# Shaping a nanobody against a helix-turn-helix protein

An arginine projects from a helix at this binding site, a positive charge among several glutamates. The target is a DNA-binding helix-turn-helix protein from Bifidobacterium, possibly just one domain of it, and the binder is a nanobody.

Target sequence: MTFQESLSKAIELQRVRLGVSVAEFAERLGITRQYYYELRQNKTLWKIDDLGKIAEALELESVWTLLDMAKHESGLVQNLAV

Starting nanobody: QVQLQESGGGLVQAGGSLRLSCAASGTTISFRTMGWYRQAPGKEREFVATILGDSIIKYADSVKGRFTISRDNAKNTVYLQMNSLKPEDTAVYYCAVRERGRPGWSYWGQGTQVTVSS

In silico complex, binder last:
Amino acid sequence: MTFQESLSKAIELQRVRLGVSVAEFAERLGITRQYYYELRQNKTLWKIDDLGKIAEALELESVWTLLDMAKHESGLVQNLAV
Amino acid sequence: QVQLQESGGGLVQAGGSLRLSCAASGTTISFRTMGWYRQAPGKEREFVATILGDSIIKYADSVKGRFTISRDNAKNTVYLQMNSLKPEDTAVYYCAVRERGRPGWSYWGQGTQVTVSS
């Protein structure tokens, strides 16, 4: 799983956890719904310079929280939950 | 316990200004969506404004250009600056914090009355 795939998965999972629709989330990011779907499908790439805005839109305390979530989706971190 | 306390309401002449405050306790507002709603007598509660972080801000069309939402994370407080007030803005104004895990709002304040006289 690539970093972009892991990042897209983490973003979508957090959006769902928040109960935020795709339409509302795209609005938070200042993009169209269609562009979000392209990002989610990895047909285009998330930009590193946008990570701050993404974390803010996902109600996360920092970019580093978002990156930790992406690392967990990649399977690179041993799951110690329970 | 999450508690929200609005203040700053009152009676004001049309064209005047008021600044509402919403002090939060029991939660940190820095990473939550905070909002202002209002309810006039005999009407449904209506959306006024939301703020998330420093840059994700929304307004109802009826208040754009006149109202400004802001926050002070150090004071754990959200503000609503209301300028060019009209009699139609007369309502009880409520502060709220958004629910997580589903649509909706978790906690509401008691409300503060704003009355705009002609």

Every structure and binding outcome here is computed, not measured. Numbering runs sequentially along each chain, without an antibody numbering scheme.

The arginine is target Arg28, and the site also includes helical Glu56 and loop residue Glu59. Each round mutates the parent, the best design so far, in its binding loops: CDR1, CDR2 or CDR3.

## Round 1

Problem: Does Arg102→Ile in CDR3 reduce predicted binding?

Solution: Yes, it reduces it. Binder Arg102 only grazes target Leu18, and although isoleucine might seem a natural partner for leucine, the variant cannot be placed reliably on the target. So faint a contact does not explain the loss. The starting design remains the parent.

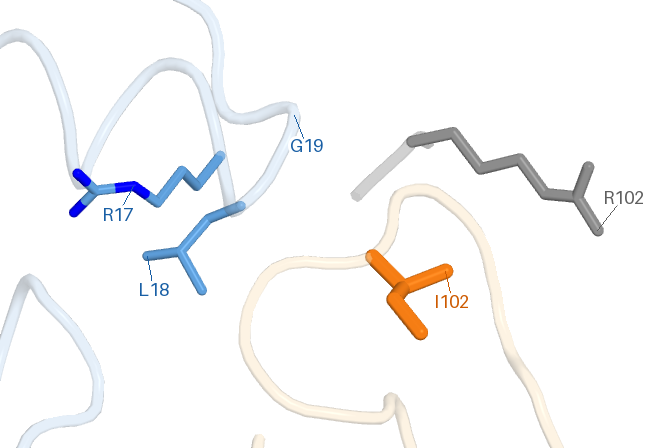
Arg102→Ile, overlaid on the parent's pose near target Arg17, Leu18 and Gly19, with the old side chain gray, the new one orange and target residues blue. These views use one predicted model apiece and draw its polar contacts as dashes; the text follows the consensus of the predictions, so the two can differ.

## Round 2

Problem: Which way does predicted affinity move with Thr33→Arg in CDR1?

Solution: Downward. Binder Thr33 lightly touches target Arg28 and Glu59, while the variant has no dependable pose. An arginine could pair with the glutamate, but it may be too long here or repelled by Arg28. The parent stays.

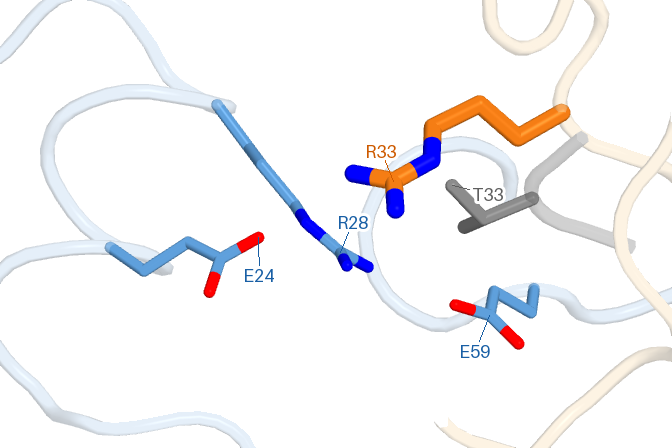
Thr33→Arg with target Glu24, Arg28 and Glu59.

## Round 3

Problem: Does Ile56→Val in CDR2 strengthen the binder's modelled hold?

Solution: No, predicted binding gets weaker. Binder Ile56 nestles against target Arg28, Lys53, Glu56 and Ala57, whose charged members also offer nonpolar stretches of side chain. Valine is just one carbon smaller, yet its pose is uncertain, suggesting that this spot needs filling. Isoleucine is kept.

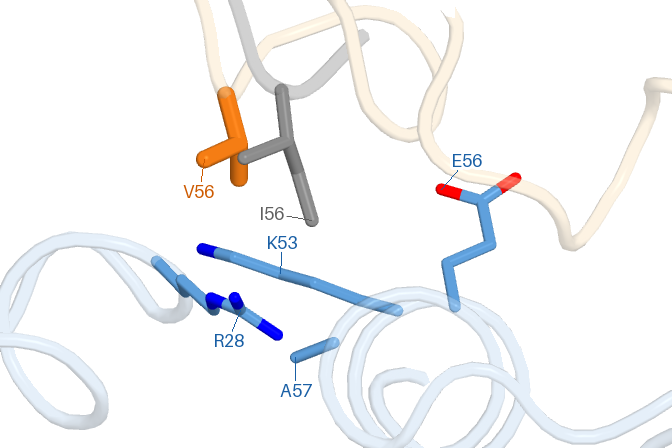
Ile56→Val with target Arg28, Lys53, Glu56 and Ala57.

## Round 4

Problem: Are Ser55→Asn in CDR2 and Pro103→Ile in CDR3 together expected to increase affinity?

Solution: No, a decrease is expected. In the parent, Ser55 hydrogen-bonds to target Glu56 and Pro103 brushes target Gly19. The variant has no clear placement. Asparagine may miss the serine's bond, or losing proline may loosen the loop, but the two effects cannot be separated. Neither mutation is kept.

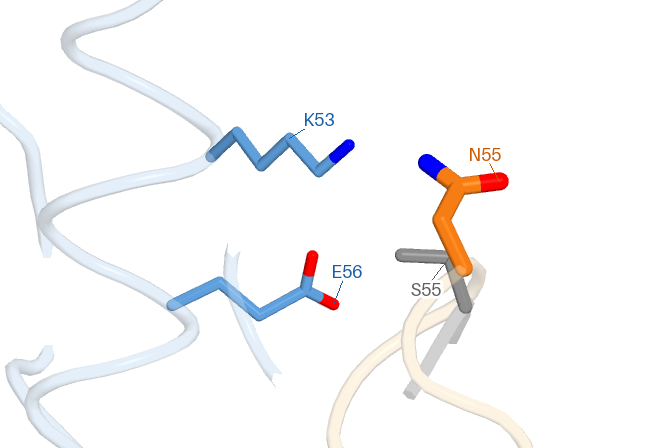
Ser55→Asn with target Lys53 and Glu56.

## Round 5

Problem: Thr33→His in CDR1 with Arg100→Glu in CDR3: good idea or bad idea for predicted binding?

Solution: Bad idea; predicted binding drops. Binder Arg100 forms a salt bridge with target Glu59, so a glutamate there could turn attraction into repulsion. Histidine also adds a ring where Thr33 skims target Arg28 and Glu59. No trustworthy pose emerges, and either mutation could be responsible. The parent is unchanged.

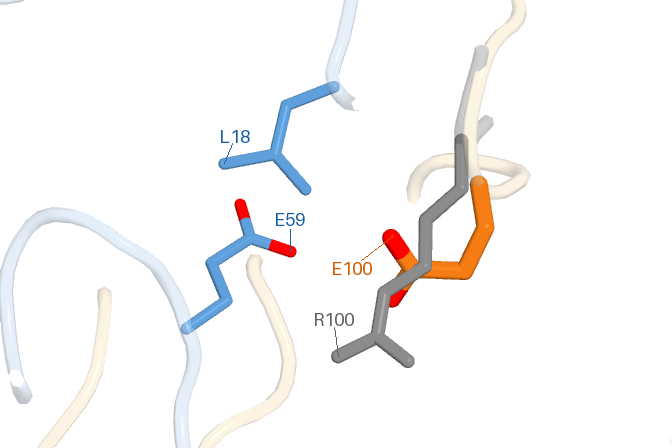
Arg100→Glu, overlaid on the parent's pose, with target Leu18 and Glu59.

## Round 6

Problem: Does Ile56→Thr in CDR2 reduce predicted binding?

Solution: Yes, it does. Threonine keeps isoleucine's branching but is smaller and polar, and the packing against target Arg28, Lys53, Glu56 and Ala57 gives way to an unresolved pose. Together with valine, this points to a need for nonpolar bulk. Binder Ile56 stays.

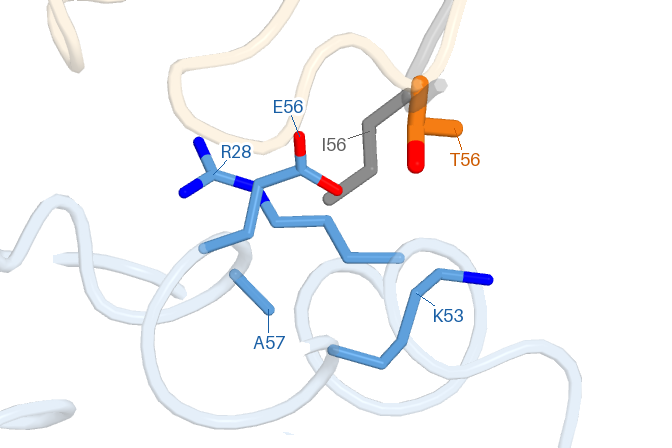
Ile56→Thr, overlaid on the parent's pose, with target Arg28, Lys53, Glu56 and Ala57.

## Round 7

Problem: Which way does predicted affinity move with Gly101→Tyr and Arg102→Tyr in CDR3?

Solution: Downward. Binder Gly101 lies lightly against target Arg17, Leu18 and Gly19, and Arg102 just reaches Leu18. With both tyrosines, the binder's position is in doubt. Two large rings may crowd this helix end, though neither is tested alone. The starting design is still the parent.

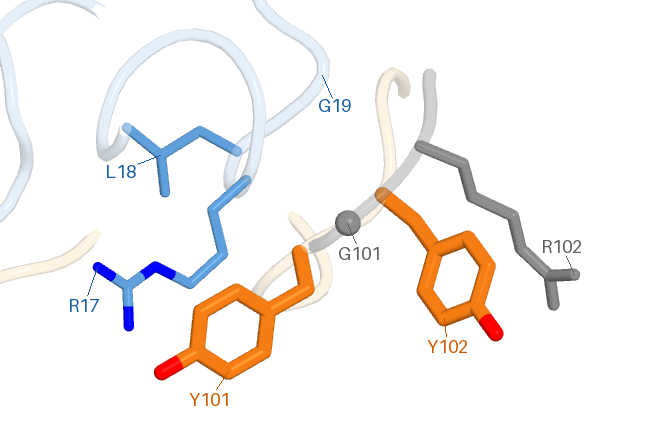
Gly101→Tyr and Arg102→Tyr with target Arg17, Leu18 and Gly19.

## Round 8

Problem: Do Thr33→Leu in CDR1 and Asp54→Ser in CDR2 strengthen the binder's modelled hold?

Solution: Yes, predicted binding strengthens greatly. Binder Asp54 makes a backbone hydrogen bond with target Glu56 but puts one negative charge beside another. Serine keeps the bond and removes that charge, plausibly relieving repulsion. Leu33, like threonine, only skims target Arg28 and Glu59. The credit belongs to the pair, and this variant becomes the parent.

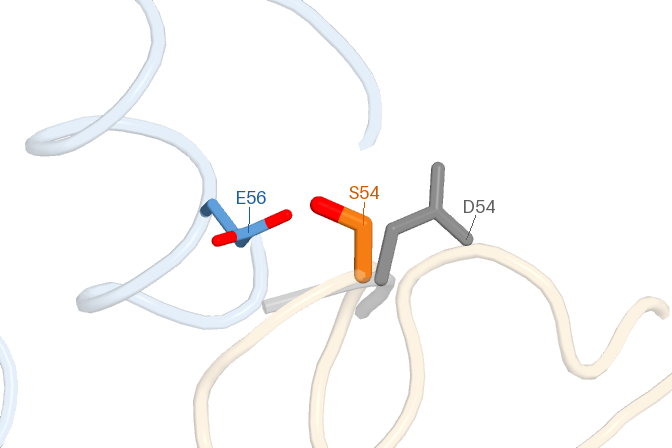
Asp54→Ser with target Glu56.

## Round 9

Problem: Is Ser30→Arg in CDR1 expected to increase affinity?

Solution: No, a decrease is expected. Neither residue makes lasting contact with the target. Next door, however, binder Phe31 loses its packing against target Leu60, while binder Leu52 gains contact with target Glu56. The cost may be indirect, through a shift in CDR1. Serine is kept.

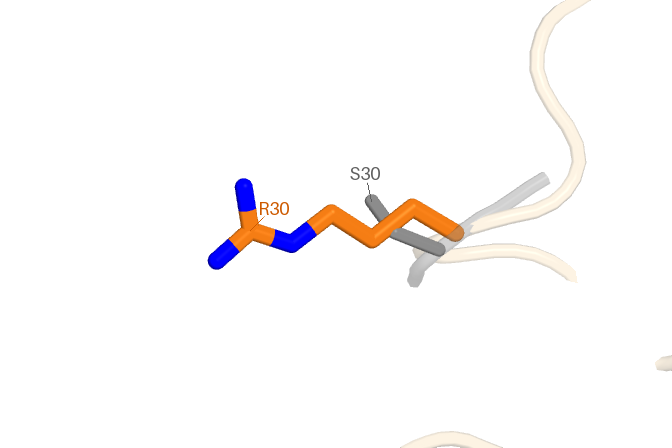
Ser30→Arg, with no target residue near enough to draw.

## Round 10

Problem: Phe31→Gly in CDR1 with Glu99→Leu in CDR3: good idea or bad idea for predicted binding?

Solution: Bad idea; predicted binding drops sharply. The ring of binder Phe31 rests on target Leu60 and Glu61, whereas glycine only grazes Glu59 and Leu60. Position 99 has no persistent contact in either form. New packing, of binder Leu52 on target Glu56 and binder Arg100 on target Glu61, does not compensate. Losing the ring is a likely cause, though Leu99 may contribute. The parent stands.

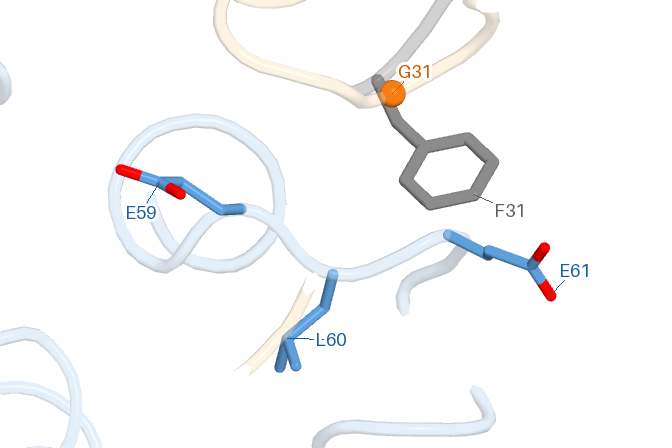
Phe31→Gly with target Glu59, Leu60 and Glu61.

## Round 11

Problem: Does Phe31→Val in CDR1 reduce predicted binding?

Solution: Yes, it reduces it. Valine still lies against target Glu61 but no longer covers Leu60. Binder Leu52 and Ser55 gain contacts with target Glu56, and binder Lys58 with target Glu27, without making up the difference. Position 31 seems to need a large nonpolar group that reaches Leu60, and phenylalanine stays.

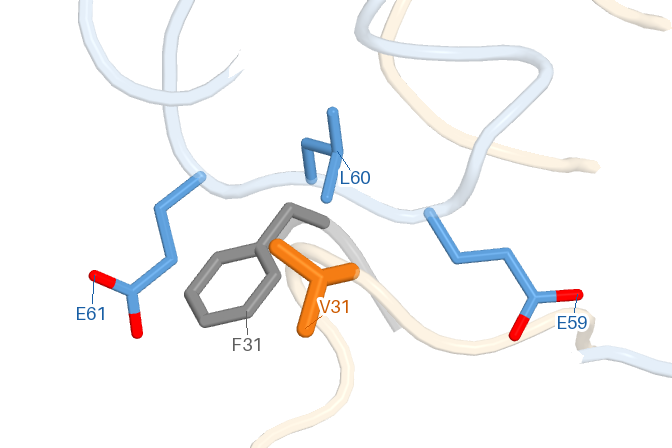
Phe31→Val with target Glu59, Leu60 and Glu61.

## Round 12

Problem: Which way does predicted affinity move with Leu52→Ala in CDR2?

Solution: Steeply downward. Binder Leu52 fits against target Arg28, Ala57 and Glu59, sharing the first two with binder Ile56. The alanine variant finds no convincing pose, probably because a methyl group leaves a gap in this central packing. Leucine is retained.

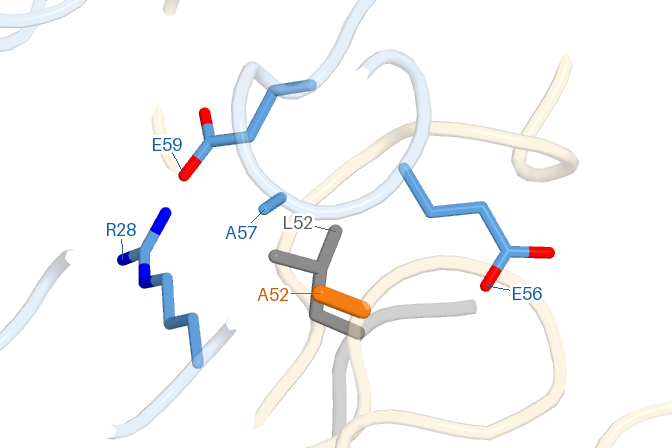
Leu52→Ala with target Arg28, Glu56, Ala57 and Glu59.

## Round 13

Problem: Do Ser30→Arg and Leu33→Ser in CDR1 strengthen the binder's modelled hold?

Solution: No, predicted binding gets much weaker. Position 30 again makes no stable contact, and Ser33 keeps a light touch on target Glu59 but loses Arg28. Binder Arg98 loses the salt bridge it makes with Glu59 in the parent, while binder Lys58 gains one with target Glu27. Ser30→Arg alone costs less, suggesting that Leu33 matters, perhaps by supporting neighboring side chains. Both mutations are dropped.

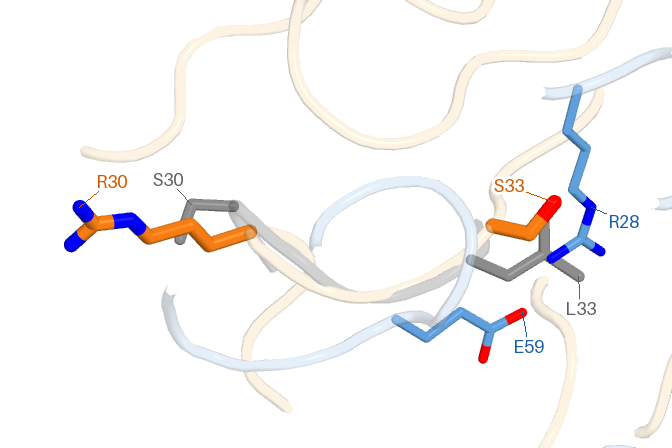
Leu33→Ser and Ser30→Arg with target Arg28 and Glu59.

## Round 14

Problem: Are Arg98→Asn and Pro103→Phe in CDR3 together expected to increase affinity?

Solution: No, a large decrease is expected. Binder Arg98 sits near the like charge of target Arg28 but pairs with target Glu59, and Pro103 brushes target Arg17 and Leu18. The variant cannot be positioned with confidence. Losing the salt bridge may outweigh any relief from repulsion, or phenylalanine may disturb the loop. The parent stays.

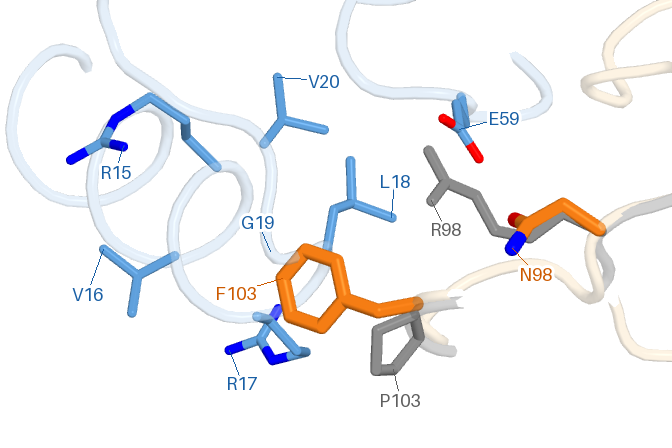
Arg98→Asn and Pro103→Phe, overlaid on the parent's pose, with target Arg15 through Val20 and Glu59.

## Round 15

Problem: Gly101→Pro in CDR3: good idea or bad idea for predicted binding?

Solution: Good idea; predicted affinity rises greatly. Proline's own contacts are light, adding target Gln14 to glycine's Arg17 and Leu18. But binder Arg102 now makes a backbone-to-backbone hydrogen bond with target Arg17, and binder Ser55 hydrogen-bonds to target Lys53. Proline restricts the backbone, so it may hold CDR3 in a shape that suits the helix end. This variant becomes the parent.

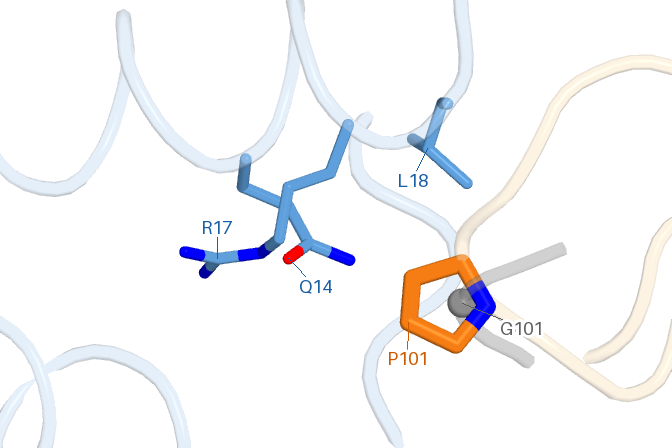
Gly101→Pro with target Gln14, Arg17 and Leu18.

## Round 16

Problem: Does Pro101→Leu in CDR3 reduce predicted binding?

Solution: Yes, it reduces it. Leucine grazes the same target residues, Gln14, Arg17 and Leu18, yet both hydrogen bonds gained with proline disappear. This supports the inference that proline helps through loop shape more than through nonpolar contact. Pro101 is kept.

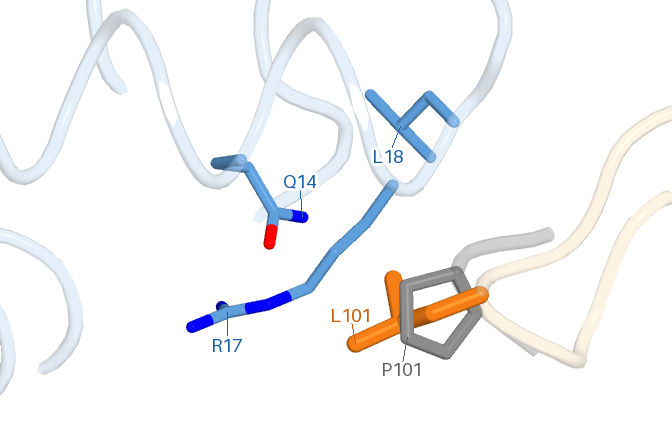
Pro101→Leu with target Gln14, Arg17 and Leu18.

## What this target wants

The best design is the one from round 15, carrying Thr33→Leu, Asp54→Ser and Gly101→Pro. It is predicted to bind far better than the start, with a confidently modelled interface.

Final nanobody: QVQLQESGGGLVQAGGSLRLSCAASGTTISFRLMGWYRQAPGKEREFVATILGSSIIKYADSVKGRFTISRDNAKNTVYLQMNSLKPEDTAVYYCAVRERPRPGWSYWGQGTQVTVSS

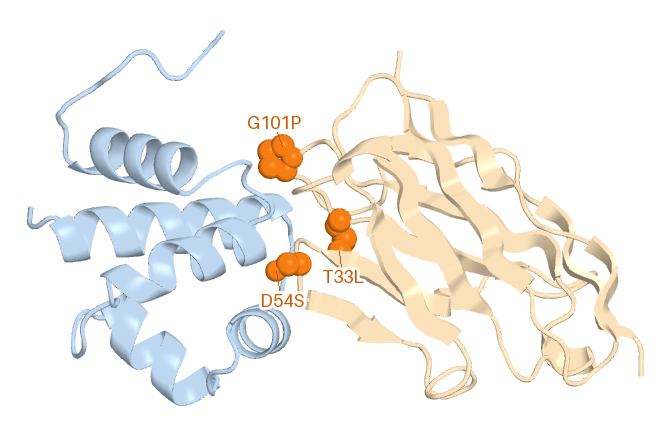
The whole final complex, with the target pale blue, the binder pale orange and side chains that differ from the start as orange spheres.

The predictions favor full-sized nonpolar side chains at three binder positions. Leu52 and Ile56 pack around target Arg28 and Ala57, and Phe31 covers target Leu60 and Glu61. Leucine also appears useful at binder position 33, despite its light contacts.

Beside that packing, they favor small, neutral hydrogen-bonding residues: binder Ser54 at target Glu56, and binder Ser55 at target Lys53. Neither serine is tested alone.

In CDR3, the favored design pairs Arg98 with target Glu59 and hydrogen-bonds it to the backbone of target Leu18. Binder Pro101 appears to set up the backbone bond from Arg102 to target Arg17, while binder Pro103 rests on Leu18.

The predictions argue against shrinking binder positions 31, 52 or 56, placing arginine at 30 or 33, and replacing Pro101 with leucine or Arg102 with isoleucine. More tentatively, because the evidence comes from paired mutations, they disfavor acidic side chains facing target Glu56 or Glu59 and large rings at binder positions 101 to 103.